The target is a YlbF family regulator from Chloroflexota, and the sequence used here may be a single domain of it. The site was a mostly helical surface, interrupted by a short loop, with both hydrophobic and charged side chains.

Target sequence: MAHEVLDRAHLEAMLVRLVPGQTPEKALARLLLEEAQRRLIRYRKMDRDFRQKYQVPFETFRERMLEMALSFEEEQDYFDWEMAVTGIEEMLKAIEELGSFDLL

The binder was a nanobody (VHH) of 119 residues, which at the start had no reliably predicted position on the target.

Starting sequence: QVQLVESGGGLVQAGGSLRLSCAASGSISNIVVMGWYRQAPGKQRELVATITSRGSTDYADSVKGRFTISRDNAKNTVYLQMNSLKPEDTAVYYCRHIVLEGRLTKIYWGQGTQVTVSS

Predicted complex (target, then binder):
Amino acid sequence: MAHEVLDRAHLEAMLVRLVPGQTPEKALARLLLEEAQRRLIRYRKMDRDFRQKYQVPFETFRERMLEMALSFEEEQDYFDWEMAVTGIEEMLKAIEELGSFDLL
Amino acid sequence: QVQLVESGGGLVQAGGSLRLSCAASGSISNIVVMGWYRQAPGKQRELVATITSRGSTDYADSVKGRFTISRDNAKNTVYLQMNSLKPEDTAVYYCRHIVLEGRLTKIYWGQGTQVTVSS
Repeated sequence: MAHEVLDRAHLEAMLVRLVPGQTPEKALARLLLEEAQRRLIRYRKMDRDFRQKYQVPFETFRERMLEMALSFEEEQDYFDWEMAVTGIEEMLKAIEELGSFDLL
Repeated sequence: QVQLVESGGGLVQAGGSLRLSCAASGSISNIVVMGWYRQAPGKQRELVATITSRGSTDYADSVKGRFTISRDNAKNTVYLQMNSLKPEDTAVYYCRHIVLEGRLTKIYWGQGTQVTVSS
């Protein structure tokens, strides 16, 4: 089977197929917005789950990590939790930027 | 660009001692945790010891009483004194630092140094 080279025309055709009735640019922006919203939901769930597990907000848990040795499990959770917290901030920013376009 | 460079590994007889060192090859500030991990063939990488900037330490149960972690803040260097070595201590030992870079926490790993304990 031949491998197709991904080019702009191929991408545009795929975008219009996935999001009918839109220019390729608006189709892409809408798909990015939906992906950012899905990731935001996942990151918020992670943050809630860690808050429930440790019974403190992230910033309090971070201060513990800076001042005392954590167990291996706690250290792993810290990095997963930091990813969730920073991911929330990054997804909110992306959603705001994407929302500034006329998508519909 | 920051690199961590381990030294002090080698071949030693059971019951012997080694001292590992890990130095940064670049400028690093705000190193909040320094540590040592090890990985034996076919096993997962495991924590050996950590030390915080305030001197708090933690050790894996398998090394307590035999290994001592310490740091030299002036040299940004972490050490692992390994005494009463056993063949099961045979592994590649990795230095790891946790660094605050603004609002984010970054992990830096060394490339590893081989420790082999013969019976």

All structures and binding changes were computed, and none was measured at the bench. Each variant was built on, and compared with, the best design so far, called the reference. Numbering runs sequentially along each chain and follows no antibody scheme. Mutations are always in the binder.

Predicted affinity after mutating threonine 57 to methionine turned out essentially unchanged. This CDR2 swap replaced a small polar side chain with a flexible hydrophobic one, but neither version settled on the target, so there were no dependable contacts to compare. The starting design remained the reference.

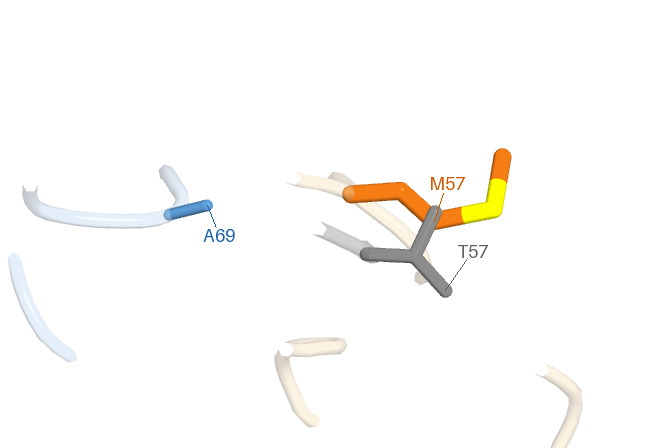
Threonine 57 to methionine near target Ala69, with the old side chain in gray, the new one in orange and the target's residues in blue. Here and below, any dashes link polar atoms that lie close in one sampled model; the discussion ignores those that don't recur across predictions.

With serine 53 changed to arginine, modelled binding held about level. A long, positively charged side chain in CDR2 still left the binder's placement uncertain, and it was not kept.

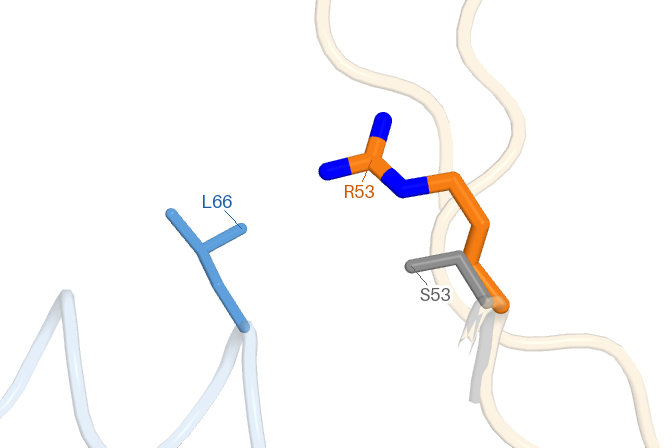
Serine 53 to arginine, with target Leu66.

Aspartate 58 to isoleucine, arginine 103 to phenylalanine and threonine 105 to leucine together sent predicted binding up. The binder now had a defined pose. In CDR2, Ile58 lay against target Ala69 and Leu70. In CDR3, Phe103 packed against target Arg62 and Thr86, while Leu105 sat among Met65, Leu66, Tyr78 and Phe79. The backbones of these two CDR3 residues also hydrogen-bonded to target Arg62 and Glu82, respectively. Replacing charged or polar side chains with hydrophobic ones probably suited these largely nonpolar patches, though no single mutation could be credited. This variant became the reference.

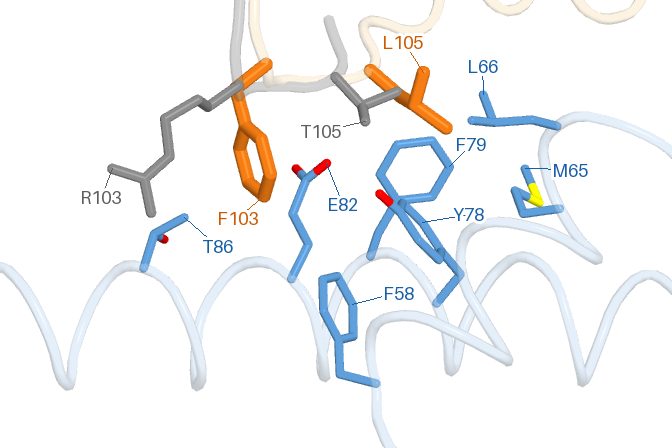
Threonine 105 to leucine and arginine 103 to phenylalanine, with target Phe58, Met65, Leu66, Tyr78, Phe79, Glu82 and Thr86.

Isoleucine 58 to leucine, combined with arginine 96 to tyrosine, was expected to weaken binding severely. The complex could no longer be placed with confidence. Ile58 had covered target Ala69 and Leu70, and Arg96 in CDR3 had formed a salt bridge with target Glu75. Tyrosine cannot supply that charge, which is a plausible cause, but leucine's different branching may also have mattered. Both mutations were dropped.

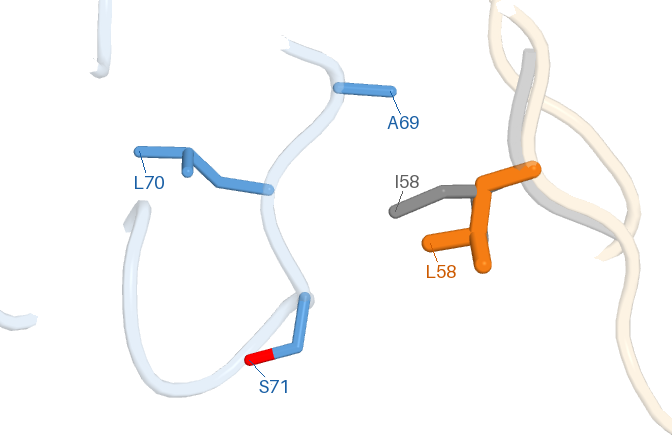
Isoleucine 58 to leucine, with the variant laid onto the earlier design's pose beside target Ala69, Leu70 and Ser71.

Once serine 53 to tyrosine, serine 56 to glycine and phenylalanine 103 to threonine were introduced, the modelled interaction weakened. Ser53 had grazed target Leu66, whereas Tyr53 found no stable partner. Gly56, like the serine, only brushed Ala69. Thr103 kept the backbone hydrogen bond to target Arg62 but lost the ring's packing on Arg62 and Thr86, and the salt bridge from binder Arg54 to target Glu67 disappeared too. Either loss could have contributed, and the reference stood.

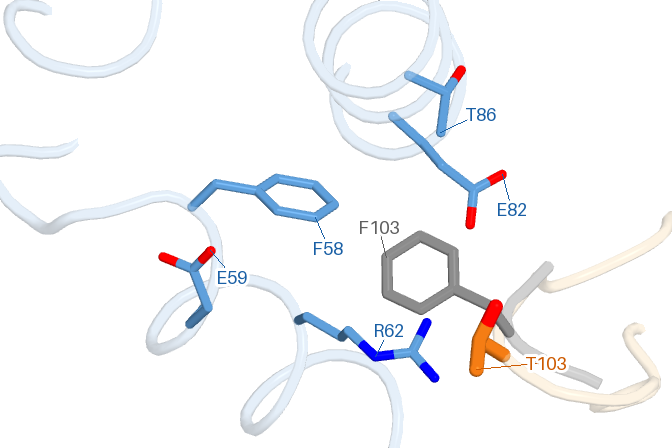
Phenylalanine 103 to threonine, with target Phe58, Glu59, Arg62, Glu82 and Thr86.

Computed affinity following isoleucine 58 to valine and phenylalanine 103 to leucine turned out far lower, and no reliable pose remained. Both mutations kept a hydrophobic side chain but made it smaller, one facing target Ala69 and Leu70, the other Arg62 and Thr86. Trimming both patches at once may have left too little packing to hold the binder. Neither was retained.

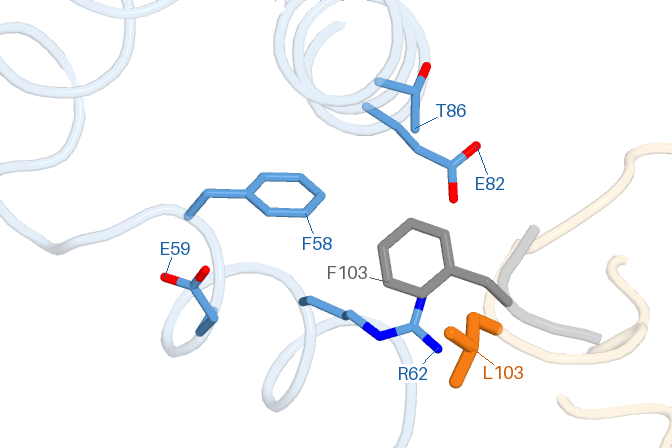
Phenylalanine 103 to leucine, with target Phe58, Glu59, Arg62, Glu82 and Thr86.

With valine 33 changed to lysine, predicted binding improved. The short CDR1 valine had hardly reached target Glu75. Lysine formed a salt bridge with it, packed against Met65 and hydrogen-bonded to the target backbone at Met65 and Met68. Its length and terminal amine seem well matched to this spot, where a helix gives way to the loop and backbone oxygens lie near an acidic side chain. The mutation was carried into the new reference.

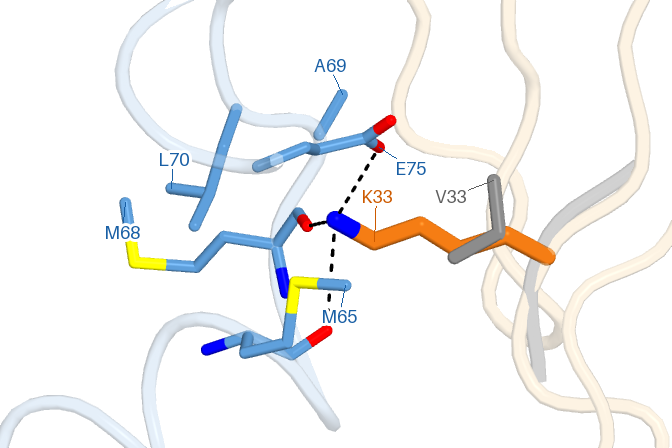
Valine 33 to lysine, with target Met65, Met68, Ala69, Leu70 and Glu75.

Leucine 100 to tyrosine, phenylalanine 103 to aspartate and leucine 104 to glutamine brought modelled binding down. Leu100 had skimmed target Arg62, and Tyr100 instead packed on Leu66. Asp103 retained only the backbone bond to Arg62, and Gln104 gave up most of leucine's contact with Glu82.

The rest of the interface shifted as well. Binder Tyr37, Arg45 and Thr50 picked up contacts with target Leu70, Phe72 and Ala69, respectively, while Thr52 left Met68 and Ala69 and Leu105 lost its backbone bond to Glu82. The gains apparently did not make up for a looser CDR3, and the variant was set aside.

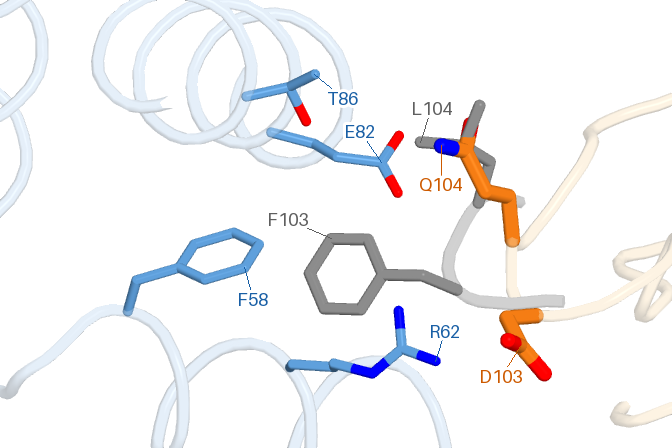
Phenylalanine 103 to aspartate and leucine 104 to glutamine, with target Phe58, Arg62, Glu82 and Thr86.

The prediction for lysine 33 to histidine with phenylalanine 103 to histidine was weaker binding. His33, shorter than lysine and usually uncharged, still bonded to the backbone of target Met65, but it lost the Met68 bond, the Met65 packing and the Glu75 salt bridge. His103 kept its backbone bond to Arg62 without reproducing phenylalanine's packing, so this smaller, polar ring seemed a poor stand-in. Binder Ile98 gained contact with target Glu75, but the reference stayed ahead.

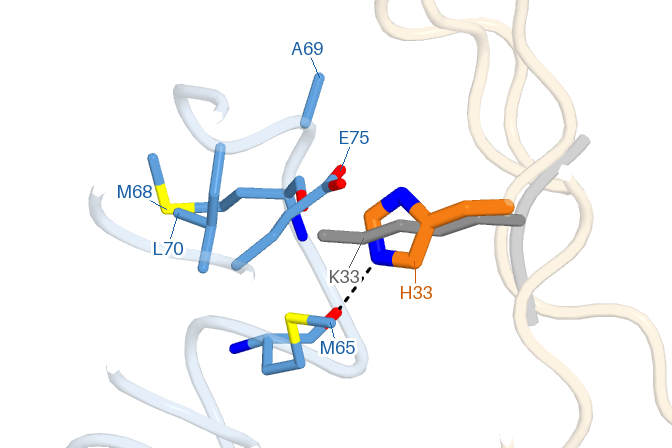
Lysine 33 to histidine, with target Met65, Met68, Ala69, Leu70 and Glu75.

Once valine 32 to proline, isoleucine 58 to serine and leucine 105 to threonine were made, the computed interaction weakened. Pro32 rested on target Leu66 as valine had. Ser58 lost Leu70 and scarcely met Ala69. Thr105 added a hydrogen bond to Glu82 alongside its backbone one, but of leucine's hydrophobic partners it kept only Tyr78. Elsewhere, binder Thr52 moved from target Ala69 to Glu67, and Leu100 met Leu66. Placing polar side chains on two nonpolar patches was the likely cost, and none of the mutations was kept.

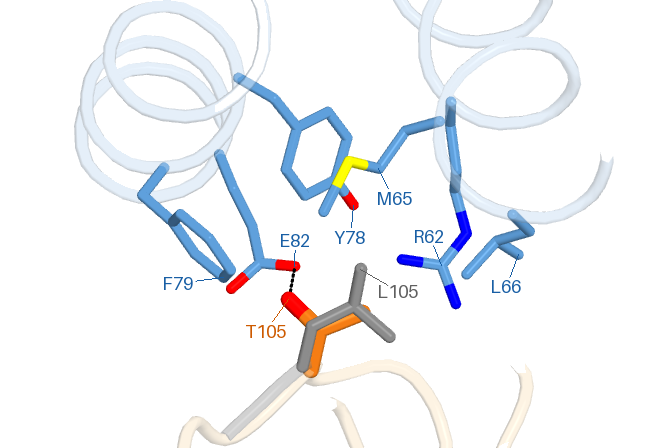
Leucine 105 to threonine, with target Arg62, Met65, Leu66, Tyr78, Phe79 and Glu82.

Predicted affinity after glycine 102 to lysine, phenylalanine 103 to aspartate and leucine 104 to isoleucine turned out much lower. Gly102 had lightly touched target Arg62, whereas Lys102 made no lasting contact. Asp103 again kept the backbone bond without the packing, and Ile104 only grazed Arg62 and Glu82, where leucine had rested against Glu82. Binder Leu105 lost its backbone bond to Glu82, although Leu100 reached target Leu66. Together these changes suggested a displaced CDR3 loop, and the variant was discarded.

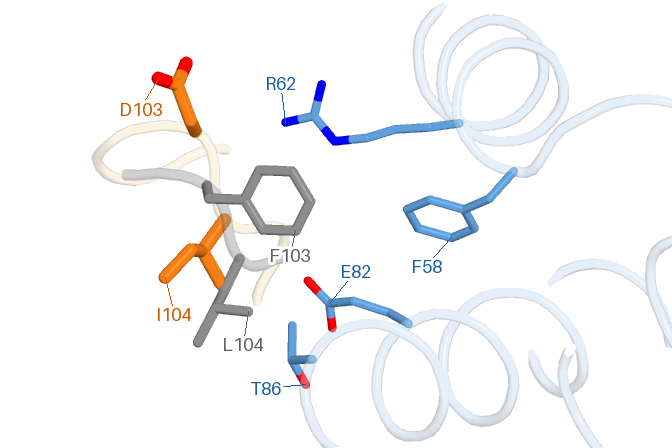
Phenylalanine 103 to aspartate and leucine 104 to isoleucine, with target Phe58, Arg62, Glu82 and Thr86.

With isoleucine 58 changed to methionine, modelled binding held. Methionine covered target Ala69 and Leu70 just as isoleucine had, suggesting that this patch accepts more than one hydrophobic shape. The reference kept Ile58.

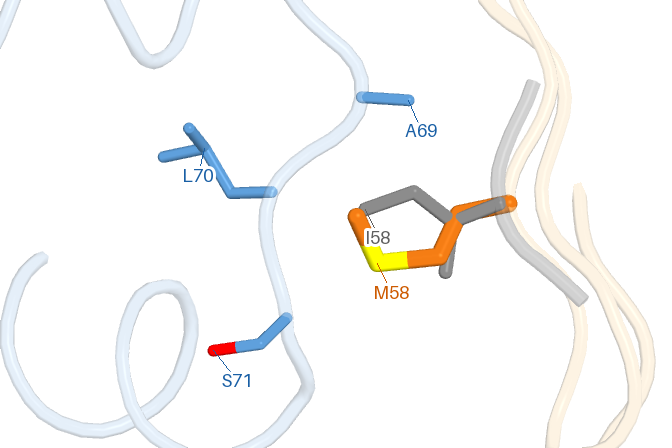
Isoleucine 58 to methionine, with target Ala69, Leu70 and Ser71.

Valine 32 to leucine left predicted binding about level with the reference. Both side chains leaned on target Leu66, and the extra carbon found no new partner. Val32 stayed.

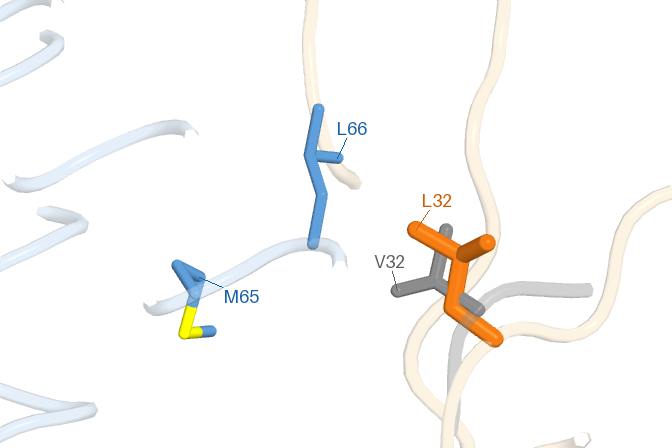
Valine 32 to leucine, with target Met65 and Leu66.

Glycine 102 to leucine was expected to weaken binding. Leucine lost glycine's slight contact with target Arg62 and gained nothing steady, and neighbouring Phe103 stopped packing on Arg62 and Thr86. Glycine permits backbone angles that other residues disfavor, so it may have let CDR3 present the ring properly. That reading also fits the earlier Lys102 variant. Glycine was retained.

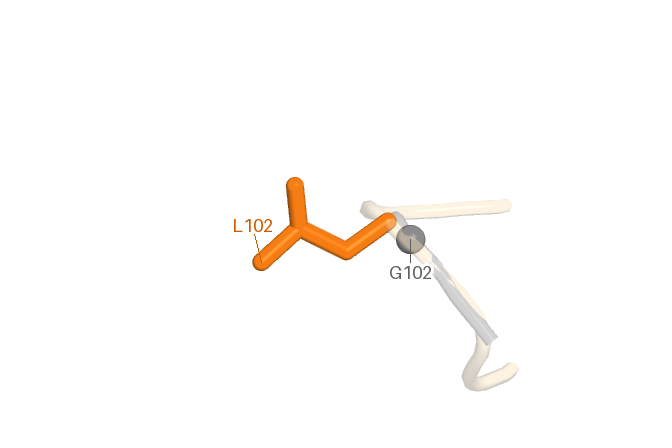
Glycine 102 to leucine, with no target residue close enough to be drawn.

Once serine 56 to arginine and leucine 105 to valine were introduced, the modelled interaction strengthened. Arg56 brushed target Glu67 and Met68, where serine had brushed Ala69. Val105 kept Tyr78, Phe79 and the backbone bond to Glu82, but no longer reached Met65 or Leu66. Binder Val32 also left Leu66, and Lys33 lost its Met65 packing and Glu75 salt bridge. With contacts mostly lost, they do not explain the improvement. Both mutations entered the reference.

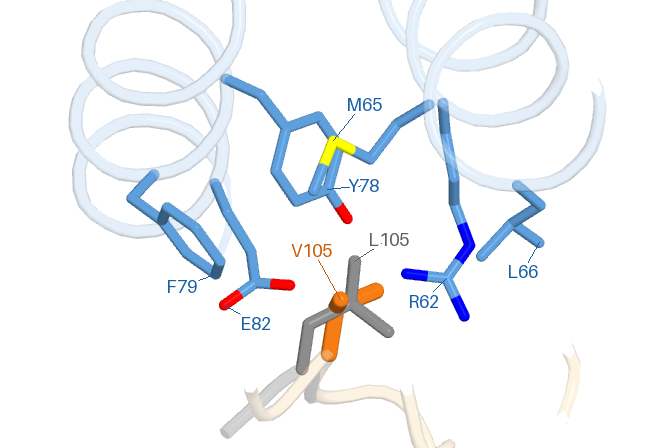
Leucine 105 to valine, with target Arg62, Met65, Leu66, Tyr78, Phe79 and Glu82.

Computed affinity following serine 53 to arginine, now tried in a binder with a defined pose, turned out lower. Serine had no stable partner, while arginine formed a salt bridge with target Glu67. Binder Lys33 regained its salt bridge to target Glu75, Tyr37 hydrogen-bonded to the same glutamate, and Ile98 packed on Met65. However, binder Arg54 stopped packing on Glu67. The adjacent arginines may have competed for that residue, but the contacts alone do not account for the decline. Ser53 was kept.

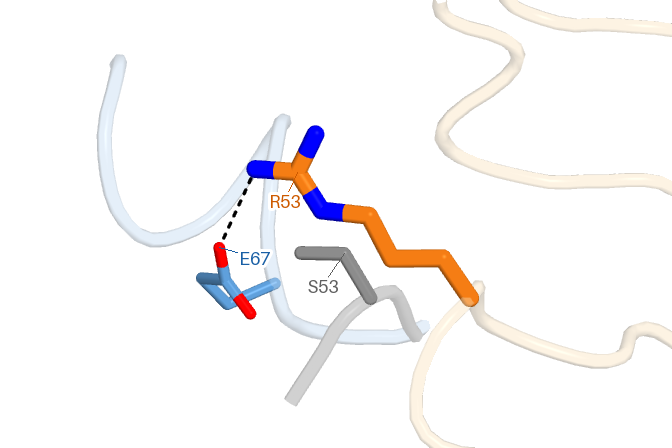
Serine 53 to arginine, with target Glu67.

With isoleucine 98 changed to leucine, predicted binding improved. Isoleucine had only skimmed target Met65, whereas leucine packed against it. Leucine branches one carbon farther from the backbone, which probably brought its bulk within reach of the methionine. This variant became the reference.

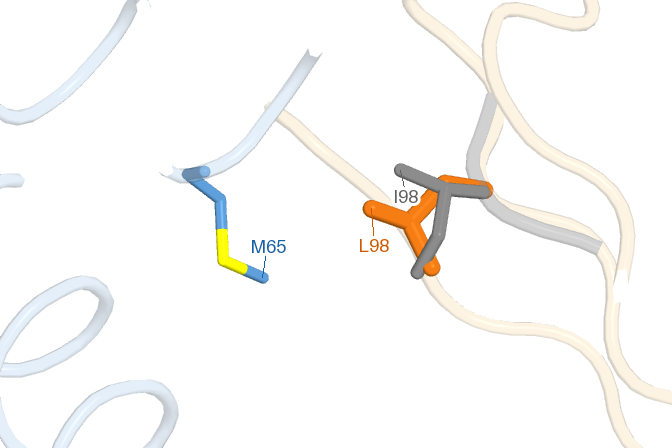
Isoleucine 98 to leucine, with target Met65.

That reference was the best design overall, with a confidently modelled interface and far better predicted binding than the start. It carried Lys33, Arg56, Ile58, Leu98, Phe103 and Val105.

Final sequence: QVQLVESGGGLVQAGGSLRLSCAASGSISNIVKMGWYRQAPGKQRELVATITSRGRTIYADSVKGRFTISRDNAKNTVYLQMNSLKPEDTAVYYCRHLVLEGFLVKIYWGQGTQVTVSS

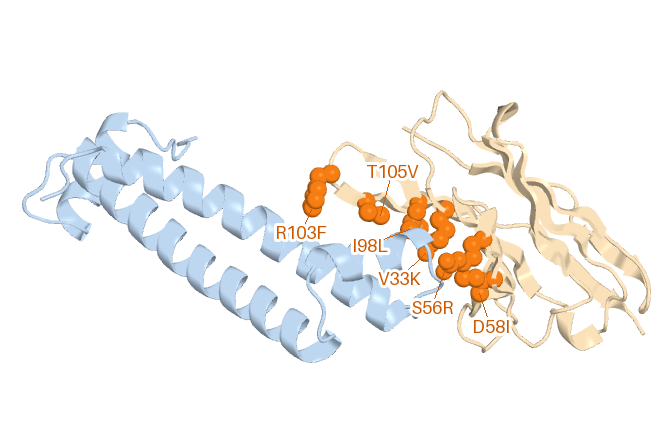
The whole final complex, with the target in pale blue, the binder in pale orange and the side chains that differ from the start as orange spheres.

The predictions favored a largely hydrophobic CDR3 lying along the target's helices. This meant phenylalanine at 103 against target Phe58, Arg62 and Thr86, leucine at 104 against Glu82, and leucine at 98 against Met65. Position 105 suited an aliphatic residue facing Tyr78 and Phe79, with binder Ile107 also on Phe79 and framework Tyr37 on Phe72. Backbone hydrogen bonds from positions 103 and 105 to target Arg62 and Glu82 accompanied this packing, and glycine at 102 appeared to support it.

Around the target's loop, the models favored isoleucine or methionine at binder position 58 over Ala69, and lysine at 33 to reach the backbone of Met65 and Met68. Binder Arg96 paired with target Glu75, while Arg54 and Thr52 engaged Glu67.

On their own, leucine at 102 and arginine at 53 were predicted to weaken an established interface, the latter despite adding salt bridges. Smaller or polar residues at 103, serine or valine at 58, threonine at 105 and loss of Arg96 also appeared in variants with poorer predicted binding. The predictions favor avoiding these too, though less firmly, because each came with other mutations.